The target was a ChrR-like cupin domain-containing protein: MFPYVALSKDKKWMPGPYSGVELMVLHKNEQTGGVTVLRKFAAGTTVPAHVHPQANETAFILSGEWEESGVVYSQGTCFFAPKGEQHGPHIALTEVISLTAFDGPLTVV

The starting nanobody, numbered sequentially along its chain: QLQLVESGGGLVQAGGSMRLSCAASRNIKYYAMGWHRQAPGKQRELVAKIIDVLTIYADSVKGRFTISRDNTKNTVYLQMNSLKVEDTAVYYCAAQEPGKKEPYWGQGTQVTVSS

Computed backbone of the complex, before any changes:
Amino acid sequence: MFPYVALSKDKKWMPGPYSGVELMVLHKNEQTGGVTVLRKFAAGTTVPAHVHPQANETAFILSGEWEESGVVYSQGTCFFAPKGEQHGPHIALTEVISLTAFDGPLTVV
Amino acid sequence: QLQLVESGGGLVQAGGSMRLSCAASRNIKYYAMGWHRQAPGKQRELVAKIIDVLTIYADSVKGRFTISRDNTKNTVYLQMNSLKVEDTAVYYCAAQEPGKKEPYWGQGTQVTVSS
């Protein structure tokens, strides 16, 4: 039996940290501050180049078309952004839903 | 329609602690809640945000401030430790409703940190 189970159908989309993004928090690791989220990007949402100084980011596209560094990716693509390394800008060309895991806390610089 | 009332501000010596509260007039379970601050002559800046259990902090307060919420009391807190003179500002509670562009703002509470 898994010690923690979260069903996304029992959760609601909440406003994300910036315009055009909603999220569902599936799990927070209280020991590391890391989180696992679903993210929903409205079509046309642009995320400027950014860095997460304290967290590695793993993202997996569940649906939609995502432009990263001039290349378009779709369902089944996994991205990894090491902590301290800048990534982006990126654009949701359609509505995009992704699963994203951060292994440490997020900050706003 | 949503009303936010901050409390807990006041005068505190540097190195001290203070806890701010923000009482909401309705259920805030699905709101993105946050604290912002504005020092004299400065732009309002984000201090901390809480979305469900996800917390996000400004780099300048990380490790010193803790945002939390009690959904049963419709209240958001900001625990401020190791206060510095540069933390002096009016602190505002903010609430972002799902599907709305404009956040709701409280009236603000003054925090003054003296040396």
């Amino acid at each position: 039996m898994f010690p923690y189970v979260a069903l996304s159908k029992d959760k609601k989309w909440m406003p994300g940290p910036y315009s055009g993004v909603e999220l569902m928090v599936l799990h927070k690791n209280e020991q590391t501050g890391g989180v696992t989220v679903l993210r929903k990007f409205a079509a046309g949402t642009t995320v400027p180049a950014h860095v997460h100084p304290q967290a590695n980011e793993t993202a997996f596209i569940l649906s939609g078309e995502w432009e990263e560094s001039g290349v378009v990716y779709s369902q089944g693509t996994c991205f990894f952004a090491p902590k301290g390394e800048q990534h982006g800008p990126h654009i949701a060309l359609t509505e995009v839903i992704s699963l994203t895991a951060f292994d440490g806390p997020l900050t706003v610089v | 329609q949503l009303q936010l009332v901050e409390s807990g501000g006041g005068l505190v010596q540097a190195g001290g602690s203070m806890r701010l509260s923000c009482a909401a007039s309705r259920n805030i379970k699905y709101y993105a809640m946050g604290w912002h601050r504005q020092a004299p002559g400065k732009q309002r800046e984000l201090v901390a945000k809480i979305i469900d259990v996800l917390t996000i902090y400004a780099d300048s307060v990380k490790g010193r401030f803790t945002i939390s919420r009690d959904n049963t009391k419709n209240t958001v807190y900001l625990q401020m430790n190791s206060l510095k003179v540069e933390d002096t500002a009016v602190y505002y509670c903010a609430a972002q409703e799902p599907g709305k562009k404009e956040p709701y703002w409280g009236q603000g509470t003054q925090v003054t940190v003296s040396s």

Nothing was measured in a lab: every structure and outcome here is a computed prediction.

The first design changed the binder's lysine 29 to arginine, threonine 55 to glutamate, glutamine 96 to tyrosine and proline 98 to alanine. Lys29 had grazed target Met14, Thr55 had hydrogen-bonded to target Lys28, and Gln96 and Pro98 had rested on target Pro15. The modelled interaction stayed about the same, so the starting nanobody remained the parent sequence. Glu55 formed a salt bridge with target Lys28, perhaps offset by packing lost at target Met14 and Thr107.

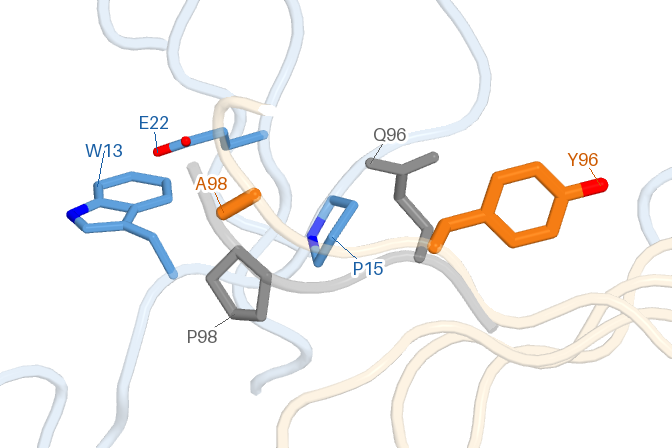
Proline 98 to alanine and glutamine 96 to tyrosine, with old side chains gray, new ones orange, and target Trp13, Pro15 and Glu22 blue. Only one of the repeated predictions is pictured each time, with dashes for its possible hydrogen bonds; the text counts only contacts that most of the models share.

Next came lysine 29 to methionine, tyrosine 57 to asparagine, glutamine 96 to leucine and proline 98 to valine. Tyr57, in the binder's CDR2 loop, had paired backbone to backbone with target Val108. The set was predicted to be harmless but no help, and was dropped. Asn57 kept the pairing, which does not involve the side chain, while Val98 reached target Glu22 as well as Pro15.

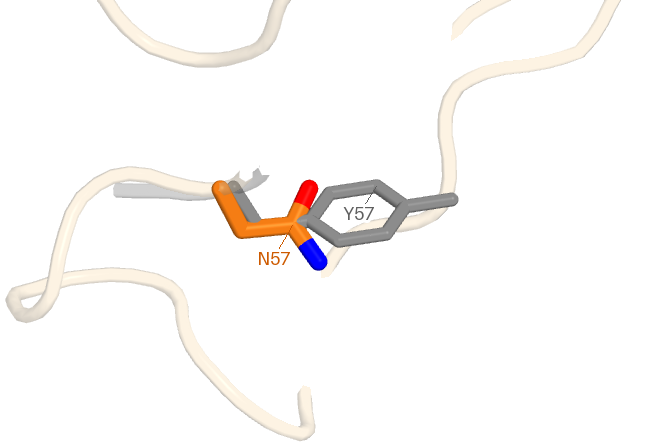
Tyrosine 57 to asparagine, with no target residue near enough to draw.

Glutamine 96 to tryptophan was then tried alone, where CDR3 met target Pro15. Predicted binding hardly moved, and the parent sequence stood. The large ring lay on the same proline, while binder Lys49 gained a hydrogen bond to the backbone of target Gly16 and binder Ile56 lost contact with target Thr107.

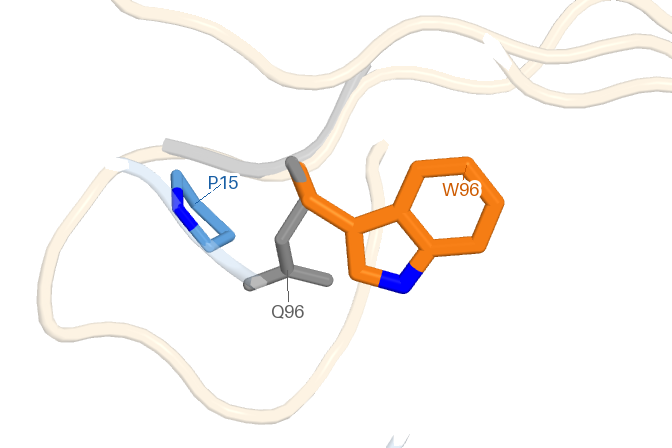
Glutamine 96 to tryptophan beside target Pro15.

The fourth design combined tyrosine 30 to arginine, alanine 32 to methionine, threonine 55 to aspartate and glutamate 97 to valine. In CDR1, Tyr30 had leaned on target Lys12 and Met14, and Ala32 on target Pro15. Glu97 had skimmed that proline, and Thr55 had bonded to target Lys28. This was expected to be a far weaker binder, and it could not be placed reliably on the target. Losing the aromatic ring or crowding the proline might explain this, though no substitution was isolated.

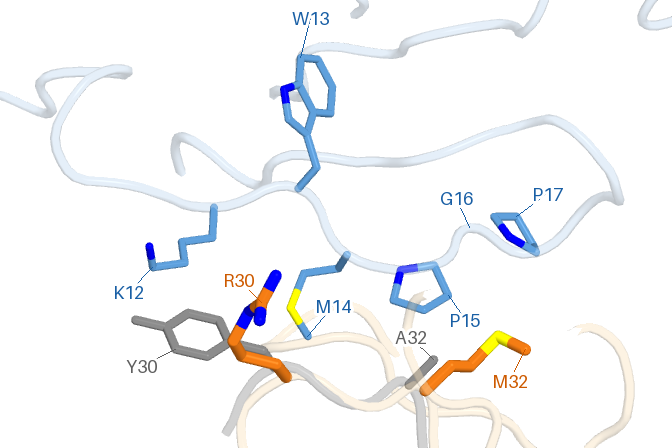
Tyrosine 30 to arginine and alanine 32 to methionine along target Lys12 to Pro17.

Aspartate 52 to asparagine altered a CDR2 residue that sat against target Met14 and Val25. The modelled interaction got much weaker, leaving no trustworthy pose. Asparagine is nearly the same size but neutral, so aspartate's charge or hydrogen-bonding pattern probably mattered. The packing contacts alone did not explain it.

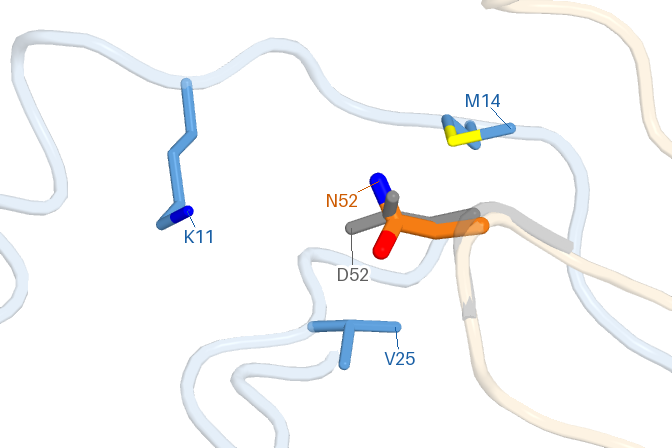
Aspartate 52 to asparagine near target Lys11, Met14 and Val25.

The sixth design paired tyrosine 31 to methionine with valine 53 to threonine. Tyr31 had only brushed target Met14, while Val53 had touched target Val25 and Lys28, making a backbone hydrogen bond to the latter. The pair was predicted to be helpful and entered the parent sequence. Met31 stayed peripheral, and the more polar Thr53 kept the bond without the packing. Binder Asp59 gained contact with target Val109, while binder Ile56 left target Thr107. These shifts offered no clear explanation for the gain.

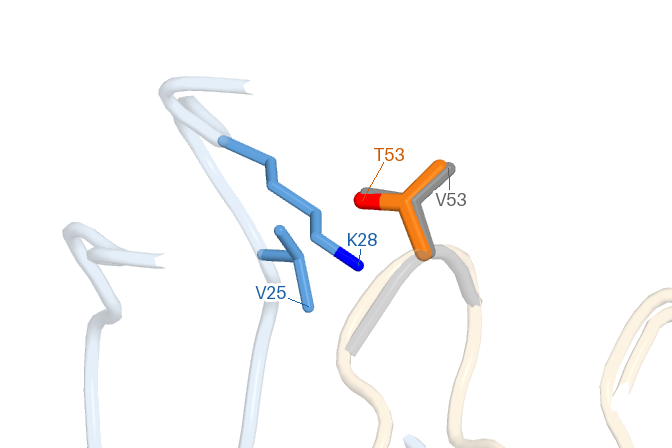
Valine 53 to threonine beside target Val25 and Lys28.

Aspartate 52 to asparagine was repeated on this background, where Asp52 still met target Met14 and Val25. Again it was predicted to be very harmful, and no dependable pose emerged. The repeat strengthened the inference that this site needed the carboxylate.

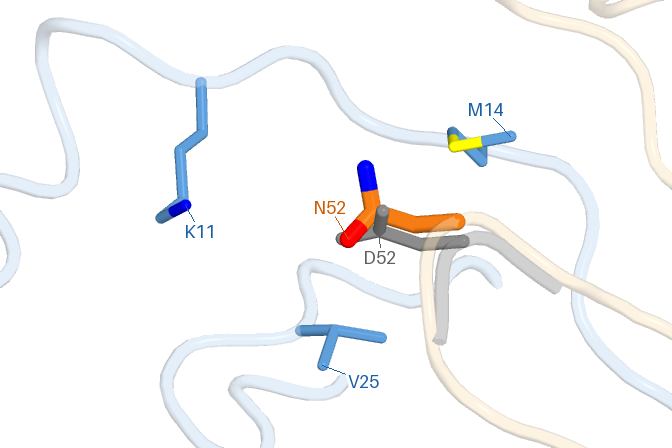
Aspartate 52 to asparagine, with target Lys11, Met14 and Val25.

Proline 98 to leucine replaced a CDR3 residue that had packed only against target Pro15. The modelled interaction got stronger, and the substitution was kept. Leu98 spanned target Pro15 and Glu22, so its longer hydrophobic side chain probably covered more surface. Valine had reached both without a net gain, but it is smaller and came with other substitutions.

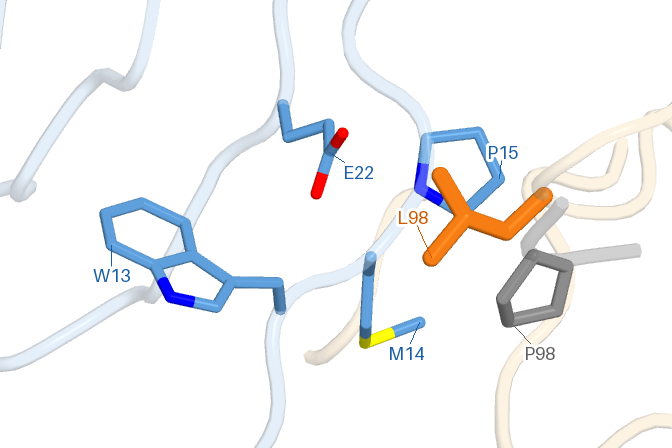
Proline 98 to leucine among target Trp13, Met14, Pro15 and Glu22.

The ninth design revisited glutamine 96 to tryptophan, with Gln96 still resting on target Pro15. It was expected to bind about as well as the parent sequence and was not adopted. Trp96 stayed on the proline and binder Leu98 picked up target Met14, so extra bulk alone apparently added little.

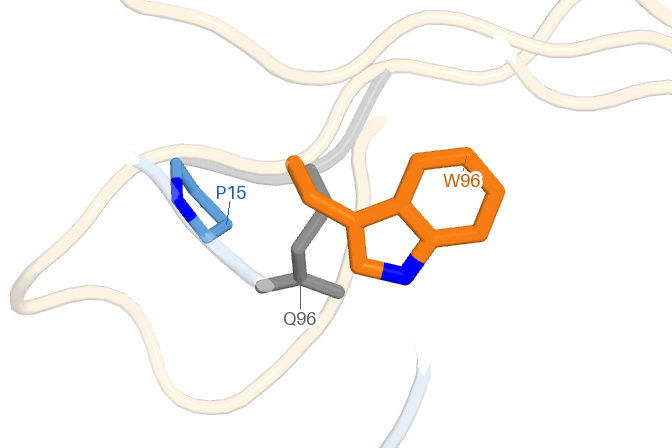
Glutamine 96 to tryptophan next to target Pro15.

Methionine 31 to tyrosine, threonine 53 to valine and leucine 98 to proline then restored the starting residues, alongside proline 103 to aspartate. Met31 had grazed target Met14, Thr53 had bonded to target Lys28, Leu98 had covered target Pro15 and Glu22, and Pro103 had no lasting contact. The result was expected to be a weaker binder. Pro98 fell short of Glu22, binder Ile51 lost target Pro17, and binder Asp59 lost its backbone bond to target Val108. Undoing the earlier gains was the simplest explanation.

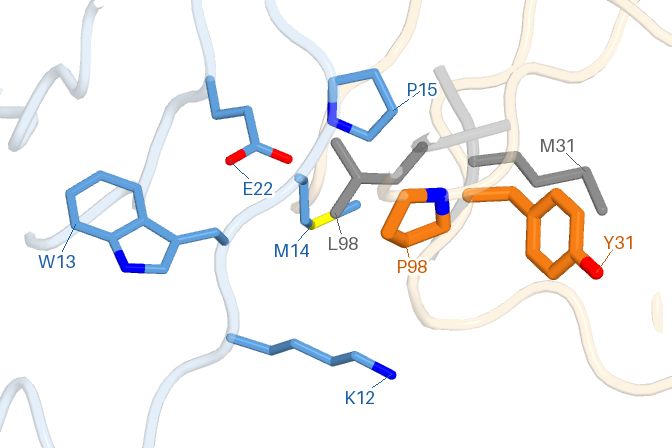
Leucine 98 to proline and methionine 31 to tyrosine near target Lys12 to Pro15 and Glu22.

The eleventh design brought together alanine 32 to glycine, glutamine 96 to tryptophan, leucine 98 to isoleucine and proline 103 to aspartate. Ala32, Gln96 and Leu98 had all pressed on target Pro15, while Pro103 had no steady partner. This was expected to be a stronger binder and became the parent sequence. Gly32 now barely met the proline, Trp96 added a hydrogen bond to the backbone of target Gly16, and Ile98 spread across target Trp13, Met14, Pro15 and Glu22. Asp103 remained unengaged. Since tryptophan alone had made no difference, removing alanine's methyl group may have let the ring settle better, although the credit belonged to the whole set.

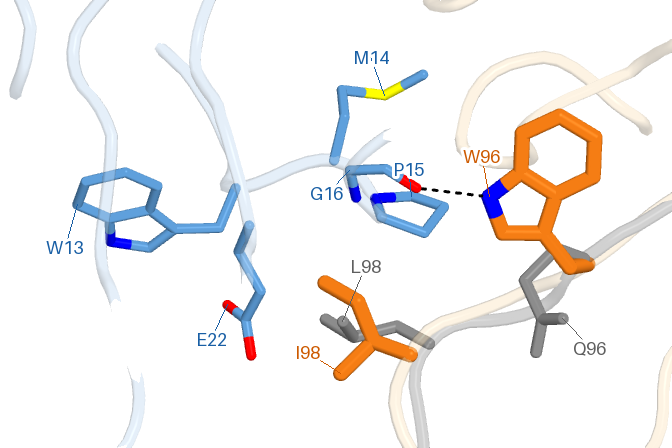
Leucine 98 to isoleucine and glutamine 96 to tryptophan by target Trp13 to Gly16 and Glu22.

Tyrosine 30 to alanine and tyrosine 57 to alanine followed. Tyr30 had lain against target Lys12 and Met14, and the backbone of Tyr57 had paired with target Leu106 and Val108. Together they were predicted to be harmful. Ala57 preserved the pairing, whereas Ala30 only skimmed target Met14 and Pro15, making the missing ring at position 30 the likelier cause.

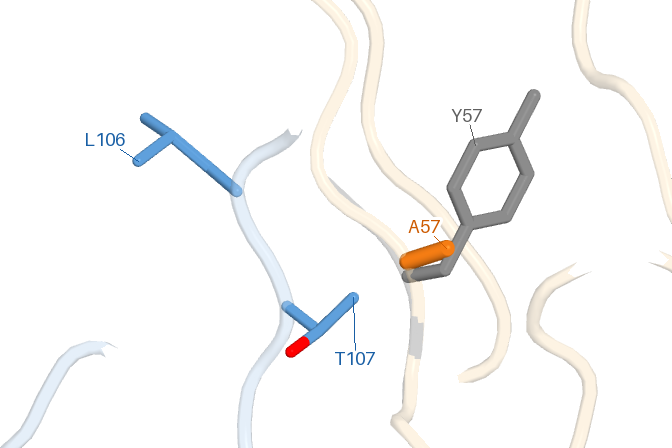
Tyrosine 57 to alanine beside target Leu106 and Thr107.

Another design changed lysine 29 to arginine and glycine 32 to alanine, residues that had lightly touched target Met14 and Pro15, respectively. The modelled interaction weakened. Arg29 remained marginal, but Ala32 pressed on the proline again, binder Trp96 lost its bond to target Gly16, and binder Tyr30 slipped off target Met14. This supported the idea that glycine made room for tryptophan.

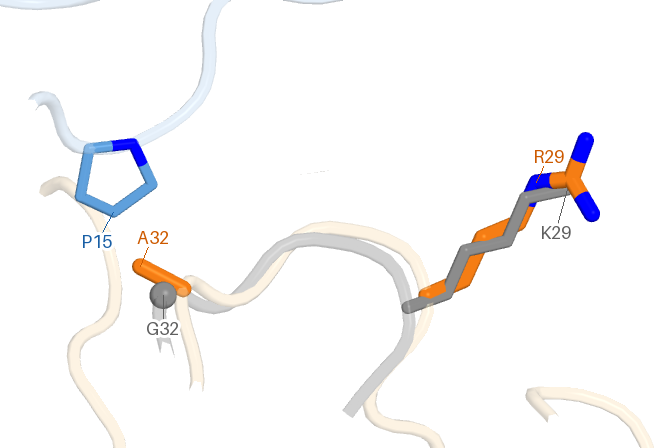
Glycine 32 to alanine and lysine 29 to arginine, with target Pro15.

The fourteenth design carried tyrosine 30 to glycine, threonine 53 to serine, tyrosine 57 to tryptophan and glutamate 97 to aspartate. Tyr30 had covered target Lys12 and Met14, Thr53 and Tyr57 had made backbone bonds to target strands, and Glu97 had brushed target Pro15. Binding was predicted to be weaker. The backbone bonds survived and Asp97 still brushed the proline, but Gly30 could not replace tyrosine's packing, again suggesting that this ring mattered.

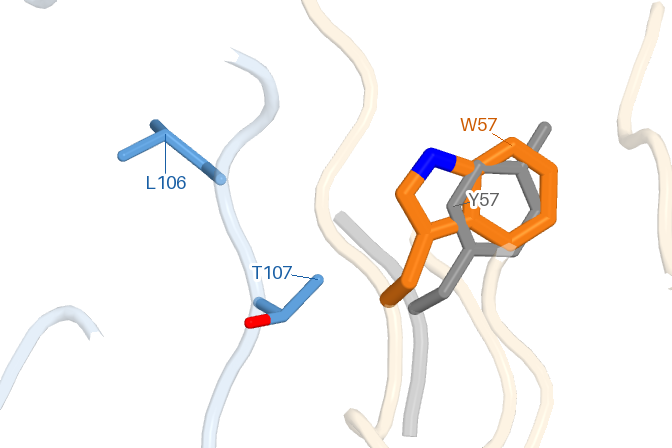
Tyrosine 57 to tryptophan near target Leu106 and Thr107.

Isoleucine 51 to valine changed a CDR2 side chain nestled among target Met14, Gly16, Pro17 and Leu23. The substitution was predicted to be harmful. Val51 retained Met14 and Leu23 but no longer reached Gly16 or Pro17, so losing a single carbon probably left this hollow underfilled.

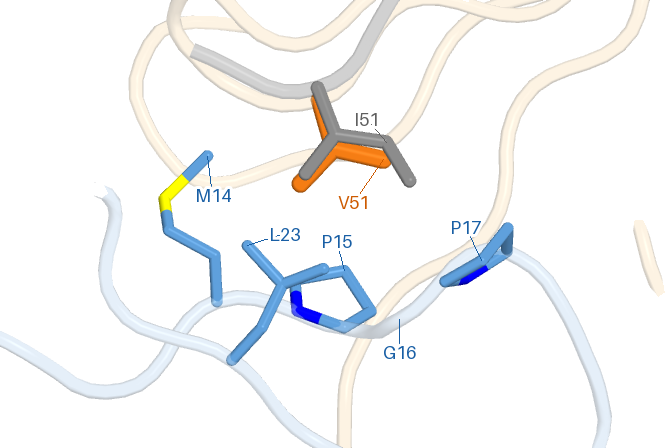
Isoleucine 51 to valine amid target Met14 to Pro17 and Leu23.

The sixteenth design introduced glycine 32 to glutamate, isoleucine 51 to methionine, leucine 54 to tyrosine and isoleucine 98 to histidine. Gly32, Ile51 and Ile98 had flanked the target loop around Pro15, and Leu54 had touched target Val35 and Leu106. The modelled interaction became far weaker, with no reliable placement. Added bulk and polarity at close, mostly hydrophobic sites was a plausible cause, but the blame could not be divided.

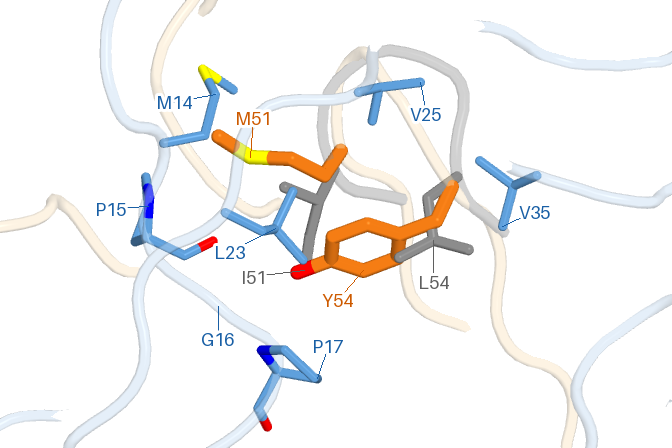
Leucine 54 to tyrosine and isoleucine 51 to methionine, overlaid on the parent sequence's pose near target Met14 to Pro17, Leu23, Val25 and Val35.

The best design overall was the eleventh, differing from the start by Met31, Gly32, Thr53, Trp96, Ile98 and Asp103. It was expected to be a far stronger binder than the starting nanobody, though its interface was predicted with only moderate confidence.

Its sequence: QLQLVESGGGLVQAGGSMRLSCAASRNIKYMGMGWHRQAPGKQRELVAKIIDTLTIYADSVKGRFTISRDNTKNTVYLQMNSLKVEDTAVYYCAAWEIGKKEDYWGQGTQVTVSS

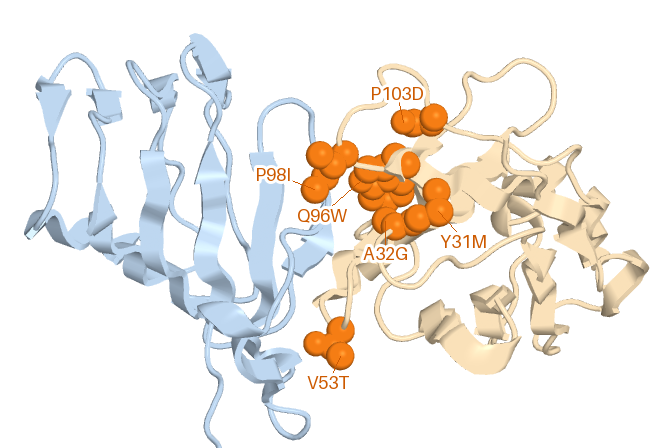
The final complex, with the target pale blue, the binder pale orange and the changed side chains as orange spheres.

Against this target, the predictions favored a close hydrophobic fit around its loop from Lys12 to Pro17. On the binder, that meant isoleucine at 51, leucine or isoleucine at 98, probably an aromatic ring at 30, and tryptophan at 96 together with glycine at 32. They also favored keeping binder Asp52 beside target Val25. Binder Leu54 and Ile56 supplied nonpolar packing on target Leu106, while positions 53, 57 and 59 made backbone bonds to the target's strands, which at 53 and 57 survived every side chain tried. The predictions argued against asparagine at 52, smaller side chains at 30 or 51 and, once Trp96 was present, probably anything larger than glycine at 32.